Side-chain substitutions in an antibody Fv against a Sphingomonas protein

A leucine on a helix of the target, touched by both antibody chains, marked the site studied here. The target was a putative restriction endonuclease domain-containing protein from Sphingomonas, and the site combined hydrophobic helix and strand residues with several charged side chains.

Target sequence: MTAAGNISQLRQTPVRFSAAEFMELTQHPPIVDWPGKIELVEGEIVRMAPANVRHWNAQRLAFLRLQSVFADLGTGWIVGQEPTVRLAPDTIREPDVAVLCNPDMAATLFDRAALFLAVEVADTSLAIDLGVKRLDYATALVAHYWVIDLNGRCIHVMSDPQSQDYMTRTIVRFGESIAVPGTDGTIVTD

Starting Fv: VH: EVQLVQSGAEVKKPGSSVKVSCKASGGIFRRYDISWVRQAPGQGLEWMGGIILIDDATNYAQKFQGRVTITADESTSTAYMELSSLRSEDTAVYYCARGIDYLIGFDSWGQGTLVTVSS VL: NFMLTQPHSVSESPGKTVTISCTRSSGSIGRLSVYWYQQRPGSAPTTVIYRENERPSGVPDRFSGSIDSSSNSASLTISGLKTEDEADYYCQSVSAIDSALVFGGGTKLTVL

Backbone model:
Amino acid sequence: MTAAGNISQLRQTPVRFSAAEFMELTQHPPIVDWPGKIELVEGEIVRMAPANVRHWNAQRLAFLRLQSVFADLGTGWIVGQEPTVRLAPDTIREPDVAVLCNPDMAATLFDRAALFLAVEVADTSLAIDLGVKRLDYATALVAHYWVIDLNGRCIHVMSDPQSQDYMTRTIVRFGESIAVPGTDGTIVTD
Amino acid sequence: EVQLVQSGAEVKKPGSSVKVSCKASGGIFRRYDISWVRQAPGQGLEWMGGIILIDDATNYAQKFQGRVTITADESTSTAYMELSSLRSEDTAVYYCARGIDYLIGFDSWGQGTLVTVSS
Amino acid sequence: NFMLTQPHSVSESPGKTVTISCTRSSGSIGRLSVYWYQQRPGSAPTTVIYRENERPSGVPDRFSGSIDSSSNSASLTISGLKTEDEADYYCQSVSAIDSALVFGGGTKLTVL
């Protein structure tokens, strides 16, 4: 690509892992001891920076509010934080908050088929959360995807995944009601 | 229809900086993302970085990290790209490009700004 | 990151159909959208395919995009080829890891 030729391009190829290889590796030192969230993205292991307080609290509140809505709906619904979910053979993500439908609780990781709603909180990560992560979740046919945009003070609400993207996208301002899919309930984020 | 109009051509000396502007018209500026793409003479397209305007979130290509700064001014609907520590290899046409998909791709392009770096 | 590989040049006669390939070296091409740009000599690029297969307003329906997951490639197809289609064509995709945008090397289309 460049006229000078990049030596790093000639000899430096990332080691790539399958989801199965990744799960085996995460059970052992040193990876099991790494701080923070760890994902597999197109075969590369990616470690996320620890959340700051602002992100942590927004994630905590989103979890509690969603848990409250799903608490009275039958036994098939589980709301959690940072579940490990396989989206593709070489991609594993940990959404900040997730609503799972009929998940296999005996499995070592969740499958995309159980992921009903994924929620990401964006403080400094908006480009990734609205960009490539949106496409990852849509291509995995995850029915609902929310991005809580802390700086823009809004929630990006996406649904109807088809092909490579979500066909329905709306924006809900902080302080307004957001309908919780699969339920008659609403939540308000501030 | 969105239109992107860039500032005029510049001639610079090695070691200096250049700042190129990109004024957008049409649509709602805050809902855009703006990228900068360059093309050296006789070469292909190279993405340098971009900005998501809703909260000024930037992303830069690793090659340019530390030398490029992308900013925007909503009041004038103008995005800027500043490239520092210029070298002769930075001689290129610099394009701004607009997307609405949060830095995934582009649907509109500016006319380009030739920056020539020579001693 | 990854590379997008395009043929250096293709040629075809007016009225015929040409296909320009774009092969992704790693990661699935079908997951993250592919864009196509046309650039005539001395001009700025213009977008001919937005996302995998959508056309911006003003782009003729003889331009189409497609994905072939088995070869991990995208294709730009131009039917009813016209002399005005003579240009360089670039594919572009995005890295799932760092959101970096990557262009293919470009394909020079000659209409004979």

Residues are numbered sequentially along each chain, not by an antibody scheme. All structures and binding outcomes below were computed, and only experiments could confirm them. Each round compared one substitution with the incumbent, the best design up to that point.

Round 1. The binder was changed by heavy-chain p.Ile104Leu in CDR-H3, where the isoleucine had rested against target Gly131 and Leu135. What followed for predicted binding was no net effect, and the starting design remained the incumbent. Leucine covered the same residues, while heavy-chain Asp101 and light-chain Arg31 rearranged their polar contacts. This patch of helix apparently accepted either isomer.

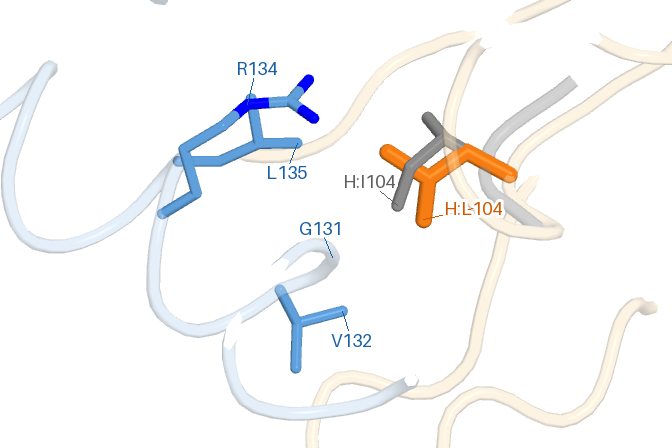
Heavy-chain p.Ile104Leu, with the old side chain in gray, the new one in orange, and target Gly131, Val132, Arg134 and Leu135 in blue. Only one of the repeated predictions is pictured each time, with dashes for its possible hydrogen bonds; the description keeps to bonds found in a majority of the models.

Round 2. Light-chain p.Ala96Leu enlarged a CDR-L3 alanine that lay against target Glu42. Judged against the incumbent, the variant's predicted hold was far looser, and it was dropped. No reliable bound arrangement emerged, so its contacts could not be read. The space beside the target glutamate may have had room for little more than a methyl group.

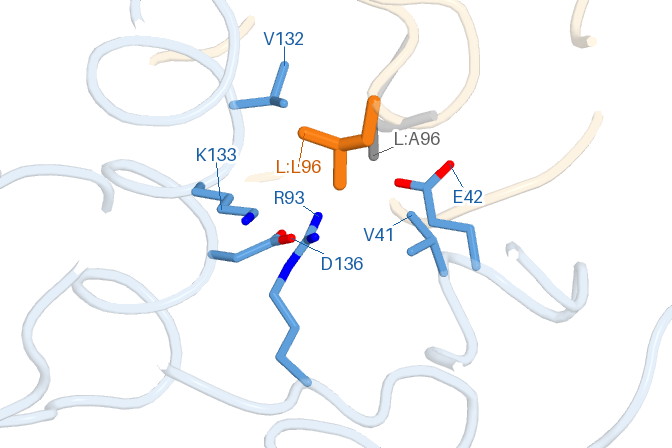
Light-chain p.Ala96Leu laid onto the incumbent's pose, with target Val41, Glu42, Arg93, Val132 and Asp136.

Round 3. Light-chain Ser99 in CDR-L3 only grazed target Ala127, Ile128 and Val132. With p.Ser99Asn, predicted binding came out stronger, and the variant became the incumbent. Asparagine packed against target Val132 and hydrogen-bonded to its backbone. The longer amide side chain probably spanned a gap that the serine hydroxyl could not.

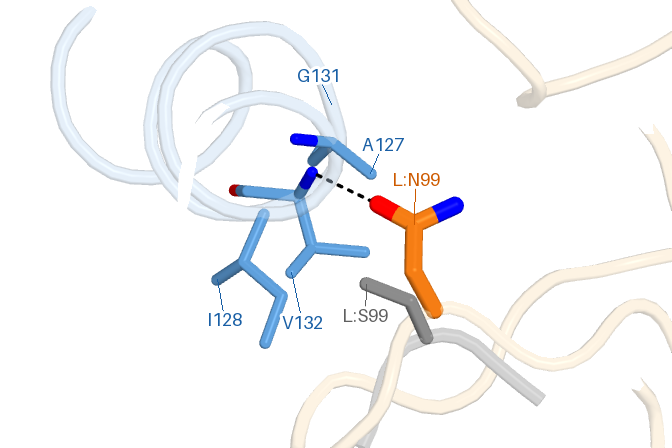
Light-chain p.Ser99Asn with target Ala127, Ile128, Gly131 and Val132.

Round 4. The new incumbent was changed by heavy-chain p.Ile104Leu, at an isoleucine that now touched target Gly131, Val132 and Leu135. Computed binding showed no net change, so isoleucine stayed. Leucine reached only target Gly131 and Leu135. Elsewhere, heavy-chain Asp101 gained a salt bridge to target Arg134, and light-chain Arg31 traded target Asp136 for Asp90. These gains and losses may have roughly cancelled.

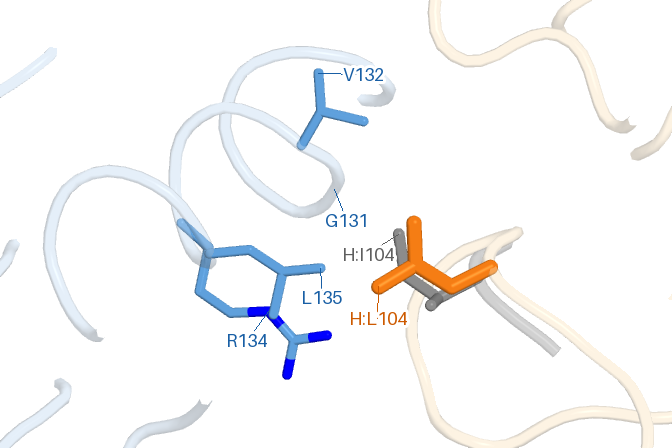
Heavy-chain p.Ile104Leu with target Gly131, Val132, Arg134 and Leu135.

Round 5. Light-chain p.Arg51Tyr replaced a CDR-L2 arginine that formed a salt bridge with target Asp165 while sitting near the like charge of target Arg169. The modelled hold was much looser than the incumbent's, and arginine was kept. The variant could not be placed on the target with confidence. Any relief of repulsion was presumably outweighed by the lost charge pairing or a poor fit of the rigid ring.

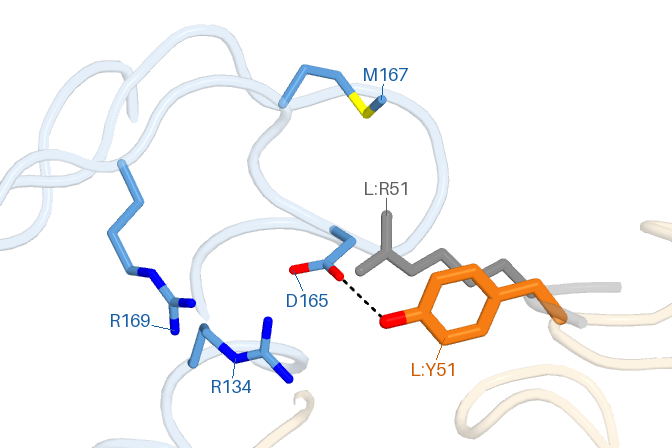
Light-chain p.Arg51Tyr with target Arg134, Asp165, Met167 and Arg169.

Round 6. Light-chain Asp98 in CDR-L3 made only glancing contact with target Ile128. With p.Asp98Phe, predicted binding came out far weaker, and the incumbent stood. The variant had no dependable binding pose. An aromatic ring near an isoleucine can add hydrophobic packing, but nothing here suggested that it had, and the aspartate's slight contact did not explain the loss.

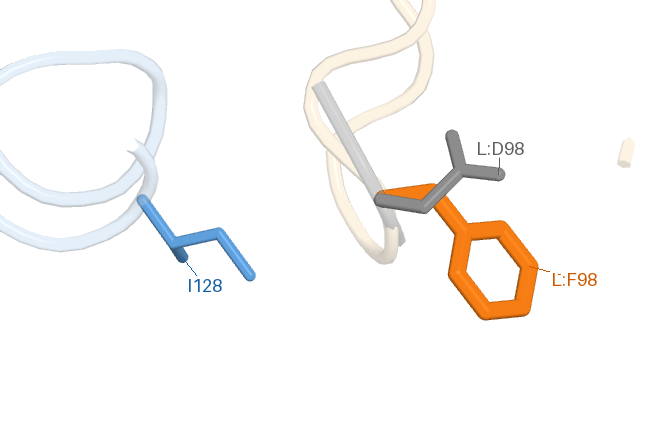
Light-chain p.Asp98Phe with target Ile128.

Round 7. The binder was changed by light-chain p.Val94Phe, at a CDR-L3 valine that packed against target Val132. What followed was a large predicted impairment, and the substitution was discarded. The complex was too uncertain to interpret. Valine already met the helix, so a phenyl ring probably overfilled the space.

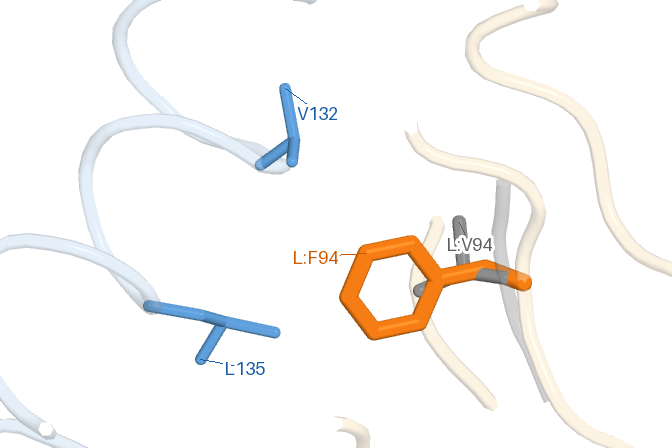
Light-chain p.Val94Phe with target Val132 and Leu135.

Round 8. Light-chain p.Ser26Thr added a methyl group to a CDR-L1 serine that hydrogen-bonded to target Arg16. Judged against the incumbent, the predicted hold was neither firmer nor looser, and serine remained. Threonine preserved the hydrogen bond and also leaned on the arginine. Extra packing against a flexible loop side chain seemed to be worth little.

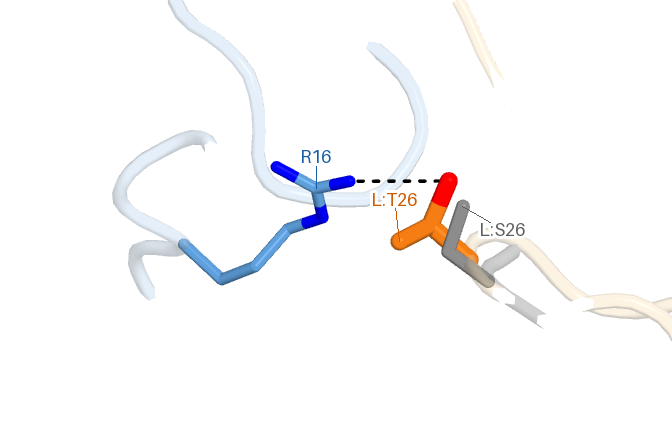
Light-chain p.Ser26Thr with target Arg16.

Round 9. Light-chain Gly27 in CDR-L1 lay just within reach of target Arg16 and Glu42. With p.Gly27Leu, computed binding came out far weaker than for the incumbent, which was retained. No trustworthy pose was obtained. Glycine permits tight turns and backbone angles that other residues resist, so leucine may have distorted or crowded the loop.

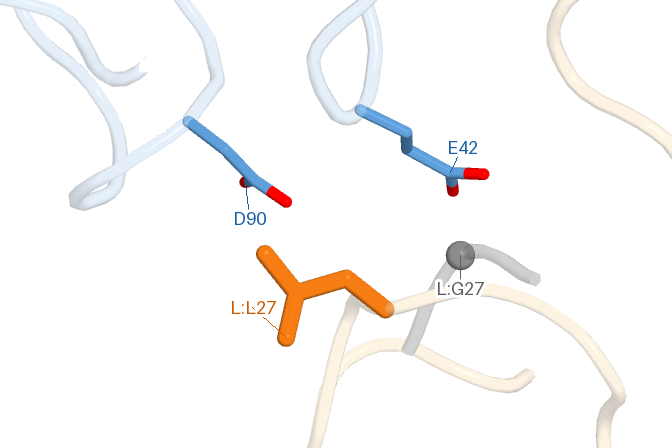
Light-chain p.Gly27Leu with target Glu42 and Asp90.

Round 10. The binder was changed by light-chain p.Ser33Tyr, at a CDR-L1 serine that scarcely reached target Leu135 and Gln164. What followed was a large predicted enhancement, and this variant became the incumbent. Tyrosine packed against target Leu135, Gln164 and Asp165 and hydrogen-bonded to that aspartate, while light-chain Leu32 gained contact with target Val132. The ring likely filled vacant space between the target's helix and loop. That appeared to outweigh the losses, which included the salt bridge from light-chain Arg51 to target Asp165 and the packing of heavy-chain Ile104 against target Leu135.

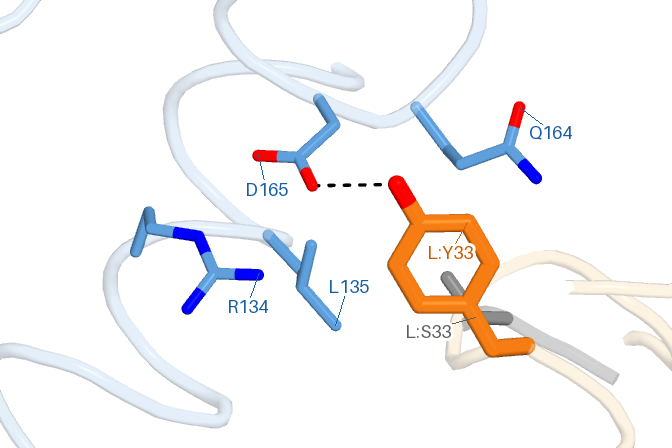
Light-chain p.Ser33Tyr with target Arg134, Leu135, Gln164 and Asp165.

Round 11. Light-chain p.Asp98Phe was tried on this background, where the aspartate still only brushed target Ile128. The variant's predicted hold was looser than the incumbent's, and it was set aside. Phenylalanine found no consistent contact with the target. Together with round 6, this suggested that the aspartate mattered indirectly, perhaps by supporting the loop's shape or suiting a solvent-facing position.

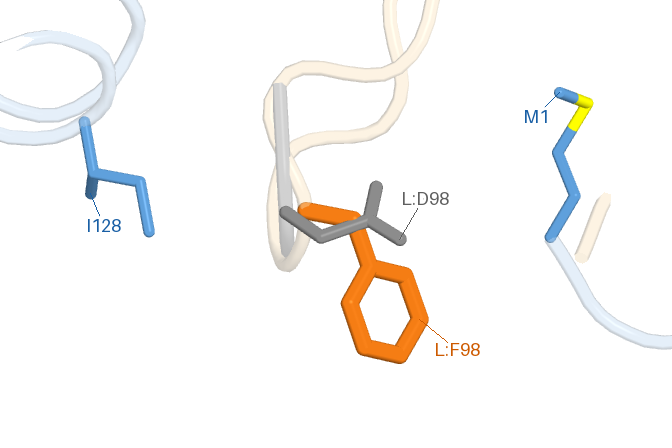
Light-chain p.Asp98Phe with target Met1 and Ile128.

Round 12. Light-chain Gly27 now skimmed only target Glu42. With p.Gly27Asn, modelled binding came out weaker, so glycine stayed. Asparagine hardly reached target Arg16, and neighboring contacts shifted. Light-chain Ile29 gained a backbone hydrogen bond to target Asp90, but light-chain Ser26 and Gly30 lost their hydrogen bonds to target Arg16 and Gln164, respectively. Since both a polar and a hydrophobic replacement had lost ground, the loop probably depended on glycine's small size or flexibility.

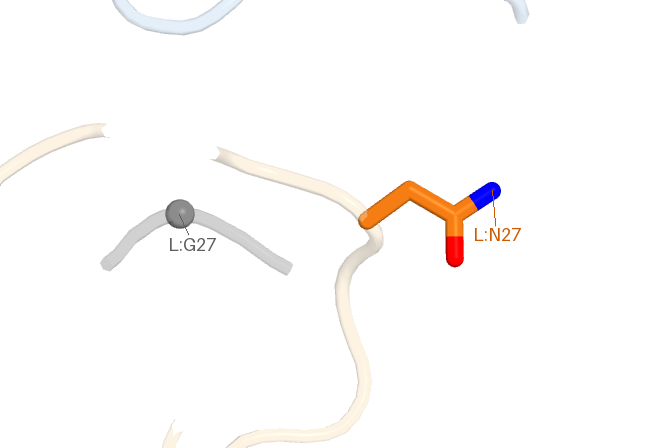
Light-chain p.Gly27Asn, with the old binder laid onto the new pose and no target residue close enough to be drawn.

Round 13. The binder was changed by light-chain p.Leu32Ala, shortening a CDR-L1 leucine that sat against target Val132 and Leu135. Predicted binding was impaired, and leucine was kept. Alanine made only marginal contact with target Leu135 and Gln164, and light-chain Gly30 lost its backbone hydrogen bond to that glutamine. The likely cost was leaving the hydrophobic face of the helix less well covered.

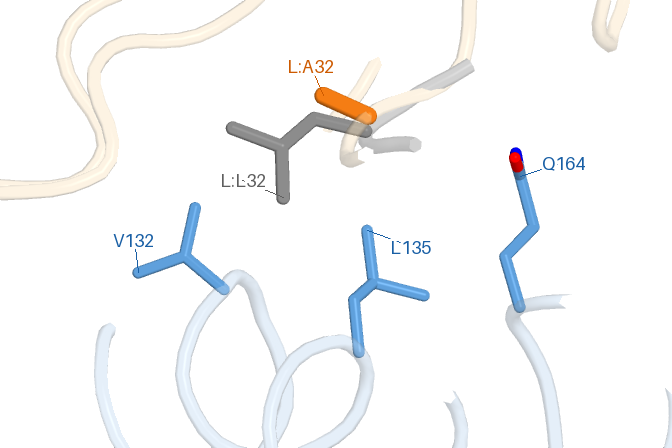
Light-chain p.Leu32Ala with target Val132, Leu135 and Gln164.

Round 14. Light-chain p.Ala96Trp put an indole ring where alanine adjoined target Glu42. Judged against the incumbent, the computed hold was far looser, and alanine remained. The variant settled into no credible pose. As with leucine in round 2, lack of room was the simplest inference.

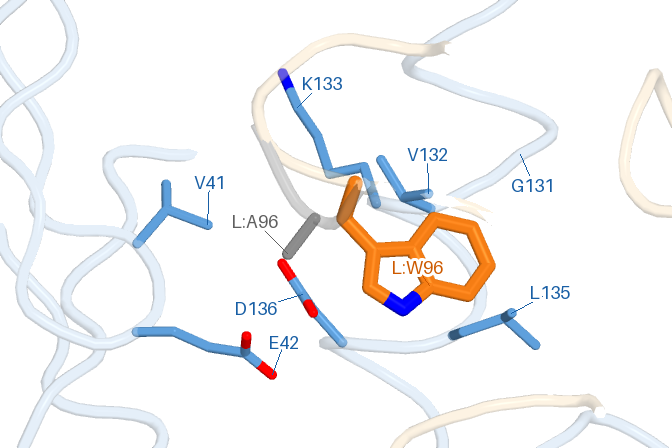
Light-chain p.Ala96Trp laid onto the incumbent's pose, with target Val41, Glu42, Val132, Leu135 and Asp136.

Round 15. Heavy-chain Asp55 in CDR-H2 touched target Leu126 and lay close to another negative charge, target Asp149. With p.Asp55Ser, predicted binding came out stronger, and the variant took over as incumbent. Serine hydrogen-bonded to target Asp149. Replacing a carboxylate with a neutral hydroxyl plausibly turned a repulsion into an attraction.

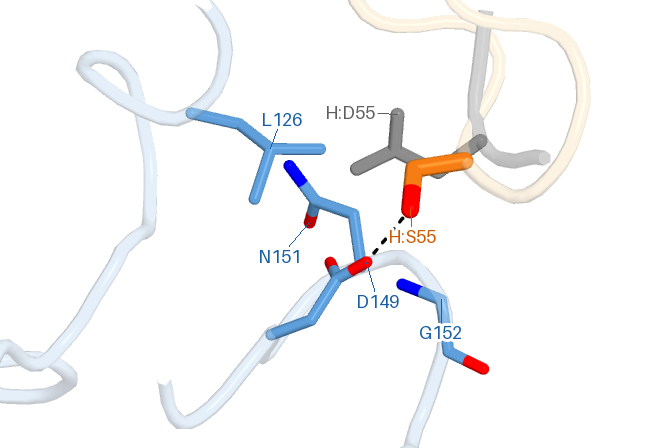
Heavy-chain p.Asp55Ser with target Leu126, Asp149, Asn151 and Gly152.

Round 16. The binder was changed by heavy-chain p.Ile104Trp, at an isoleucine that by then contacted only target Gly131. What followed was a severe impairment of predicted binding, and the incumbent stood. Tryptophan spread across target Gly131, Val132 and Leu135. However, heavy-chain Asp101 lost its salt bridge to target Arg169 and its backbone hydrogen bond to target Arg134, although it gained a salt bridge to the latter. The bulky ring may have displaced CDR-H3, at a price that broader packing could not repay.

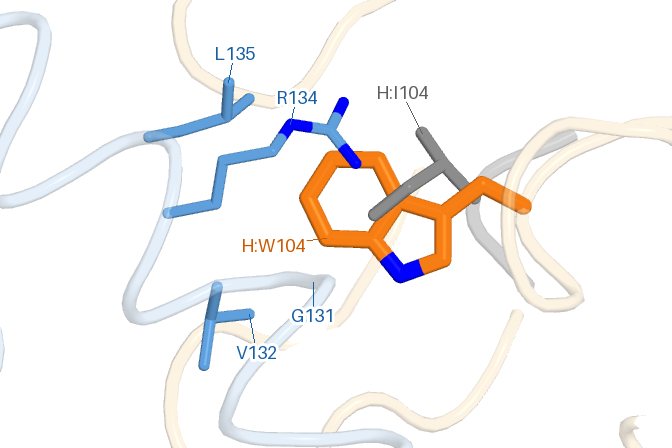
Heavy-chain p.Ile104Trp with target Gly131, Val132, Arg134 and Leu135.

Round 17. Light-chain p.Asn99Tyr replaced the asparagine that lay against target Val132 and bonded to its backbone. The variant's predicted hold was looser than the incumbent's, so asparagine was retained. Tyrosine packed against target Ile128 and Val132 without the hydrogen bond, and among other shifts heavy-chain Ser55 lost its bond to target Asp149. With serine apparently too short and tyrosine too long, the position seemed to suit a polar group of intermediate reach.

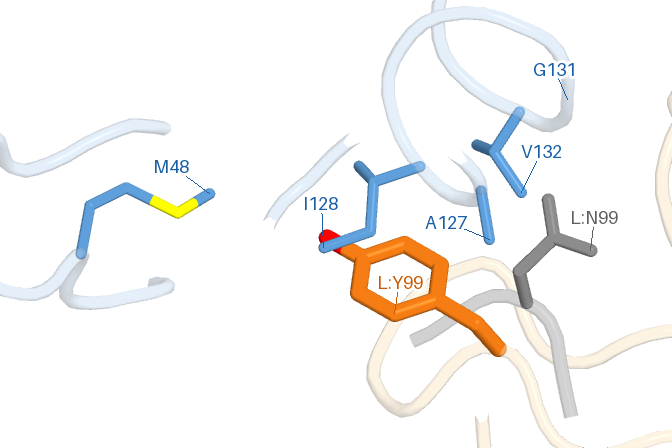
Light-chain p.Asn99Tyr with target Met48, Ala127, Ile128, Gly131 and Val132.

The best design overall was the incumbent from round 15, which carried light-chain p.Ser33Tyr, light-chain p.Ser99Asn and heavy-chain p.Asp55Ser. It was predicted to bind far better than the starting Fv, and its interface was modelled with confidence.

Final Fv: VH: EVQLVQSGAEVKKPGSSVKVSCKASGGIFRRYDISWVRQAPGQGLEWMGGIILISDATNYAQKFQGRVTITADESTSTAYMELSSLRSEDTAVYYCARGIDYLIGFDSWGQGTLVTVSS VL: NFMLTQPHSVSESPGKTVTISCTRSSGSIGRLYVYWYQQRPGSAPTTVIYRENERPSGVPDRFSGSIDSSSNSASLTISGLKTEDEADYYCQSVSAIDNALVFGGGTKLTVL

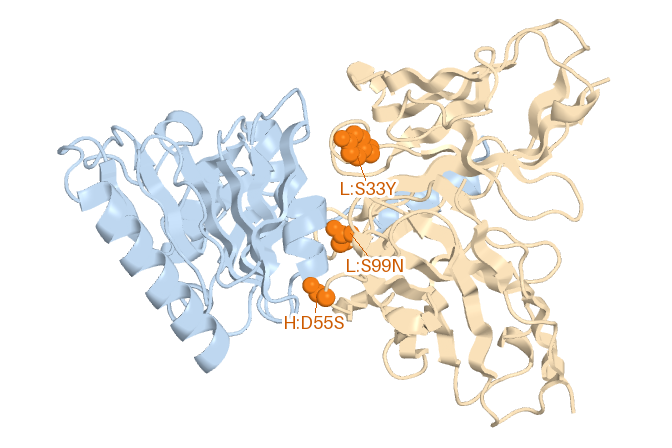
The whole final complex, with the target in pale blue, the binder in pale orange and the side chains that differ from the start as orange spheres.

The predictions favored a binder that covered the target's helical surface with closely fitted hydrophobic side chains. Light-chain Leu32 lay on target Val132 and Leu135, light-chain Val94 on target Val132, and heavy-chain Ile104 on target Gly131, with leucine doing about as well at that last position in earlier backgrounds. Heavy-chain Ile52 and Tyr102 extended this cover, and light-chain Ile97 met target strand residues Val41, Glu44 and Val46, though these binder positions were never varied.

Around that core, the predictions favored hydrogen-bonding side chains of suitable reach: tyrosine at light-chain 33 for target Leu135, Gln164 and Asp165, asparagine at light-chain 99 for the backbone of target Val132, and neutral serine at heavy-chain 55 for target Asp149. Salt bridges, not themselves tested, ran from heavy-chain Asp101 to target Arg169 and from light-chain Arg31 to target Glu42 and Asp136.

The predictions disfavored an acidic residue facing target Asp149, added bulk at light-chain 94 or 96 or heavy-chain 104, and trimming light-chain Leu32. They also went against replacing light-chain Gly27 and against the aromatic rings tried at light-chain 51, 98 and 99. Sparse contact alone was a poor guide to where a side chain could grow: enlargement improved predicted binding only where the new residue both packed against the target and formed a new hydrogen bond.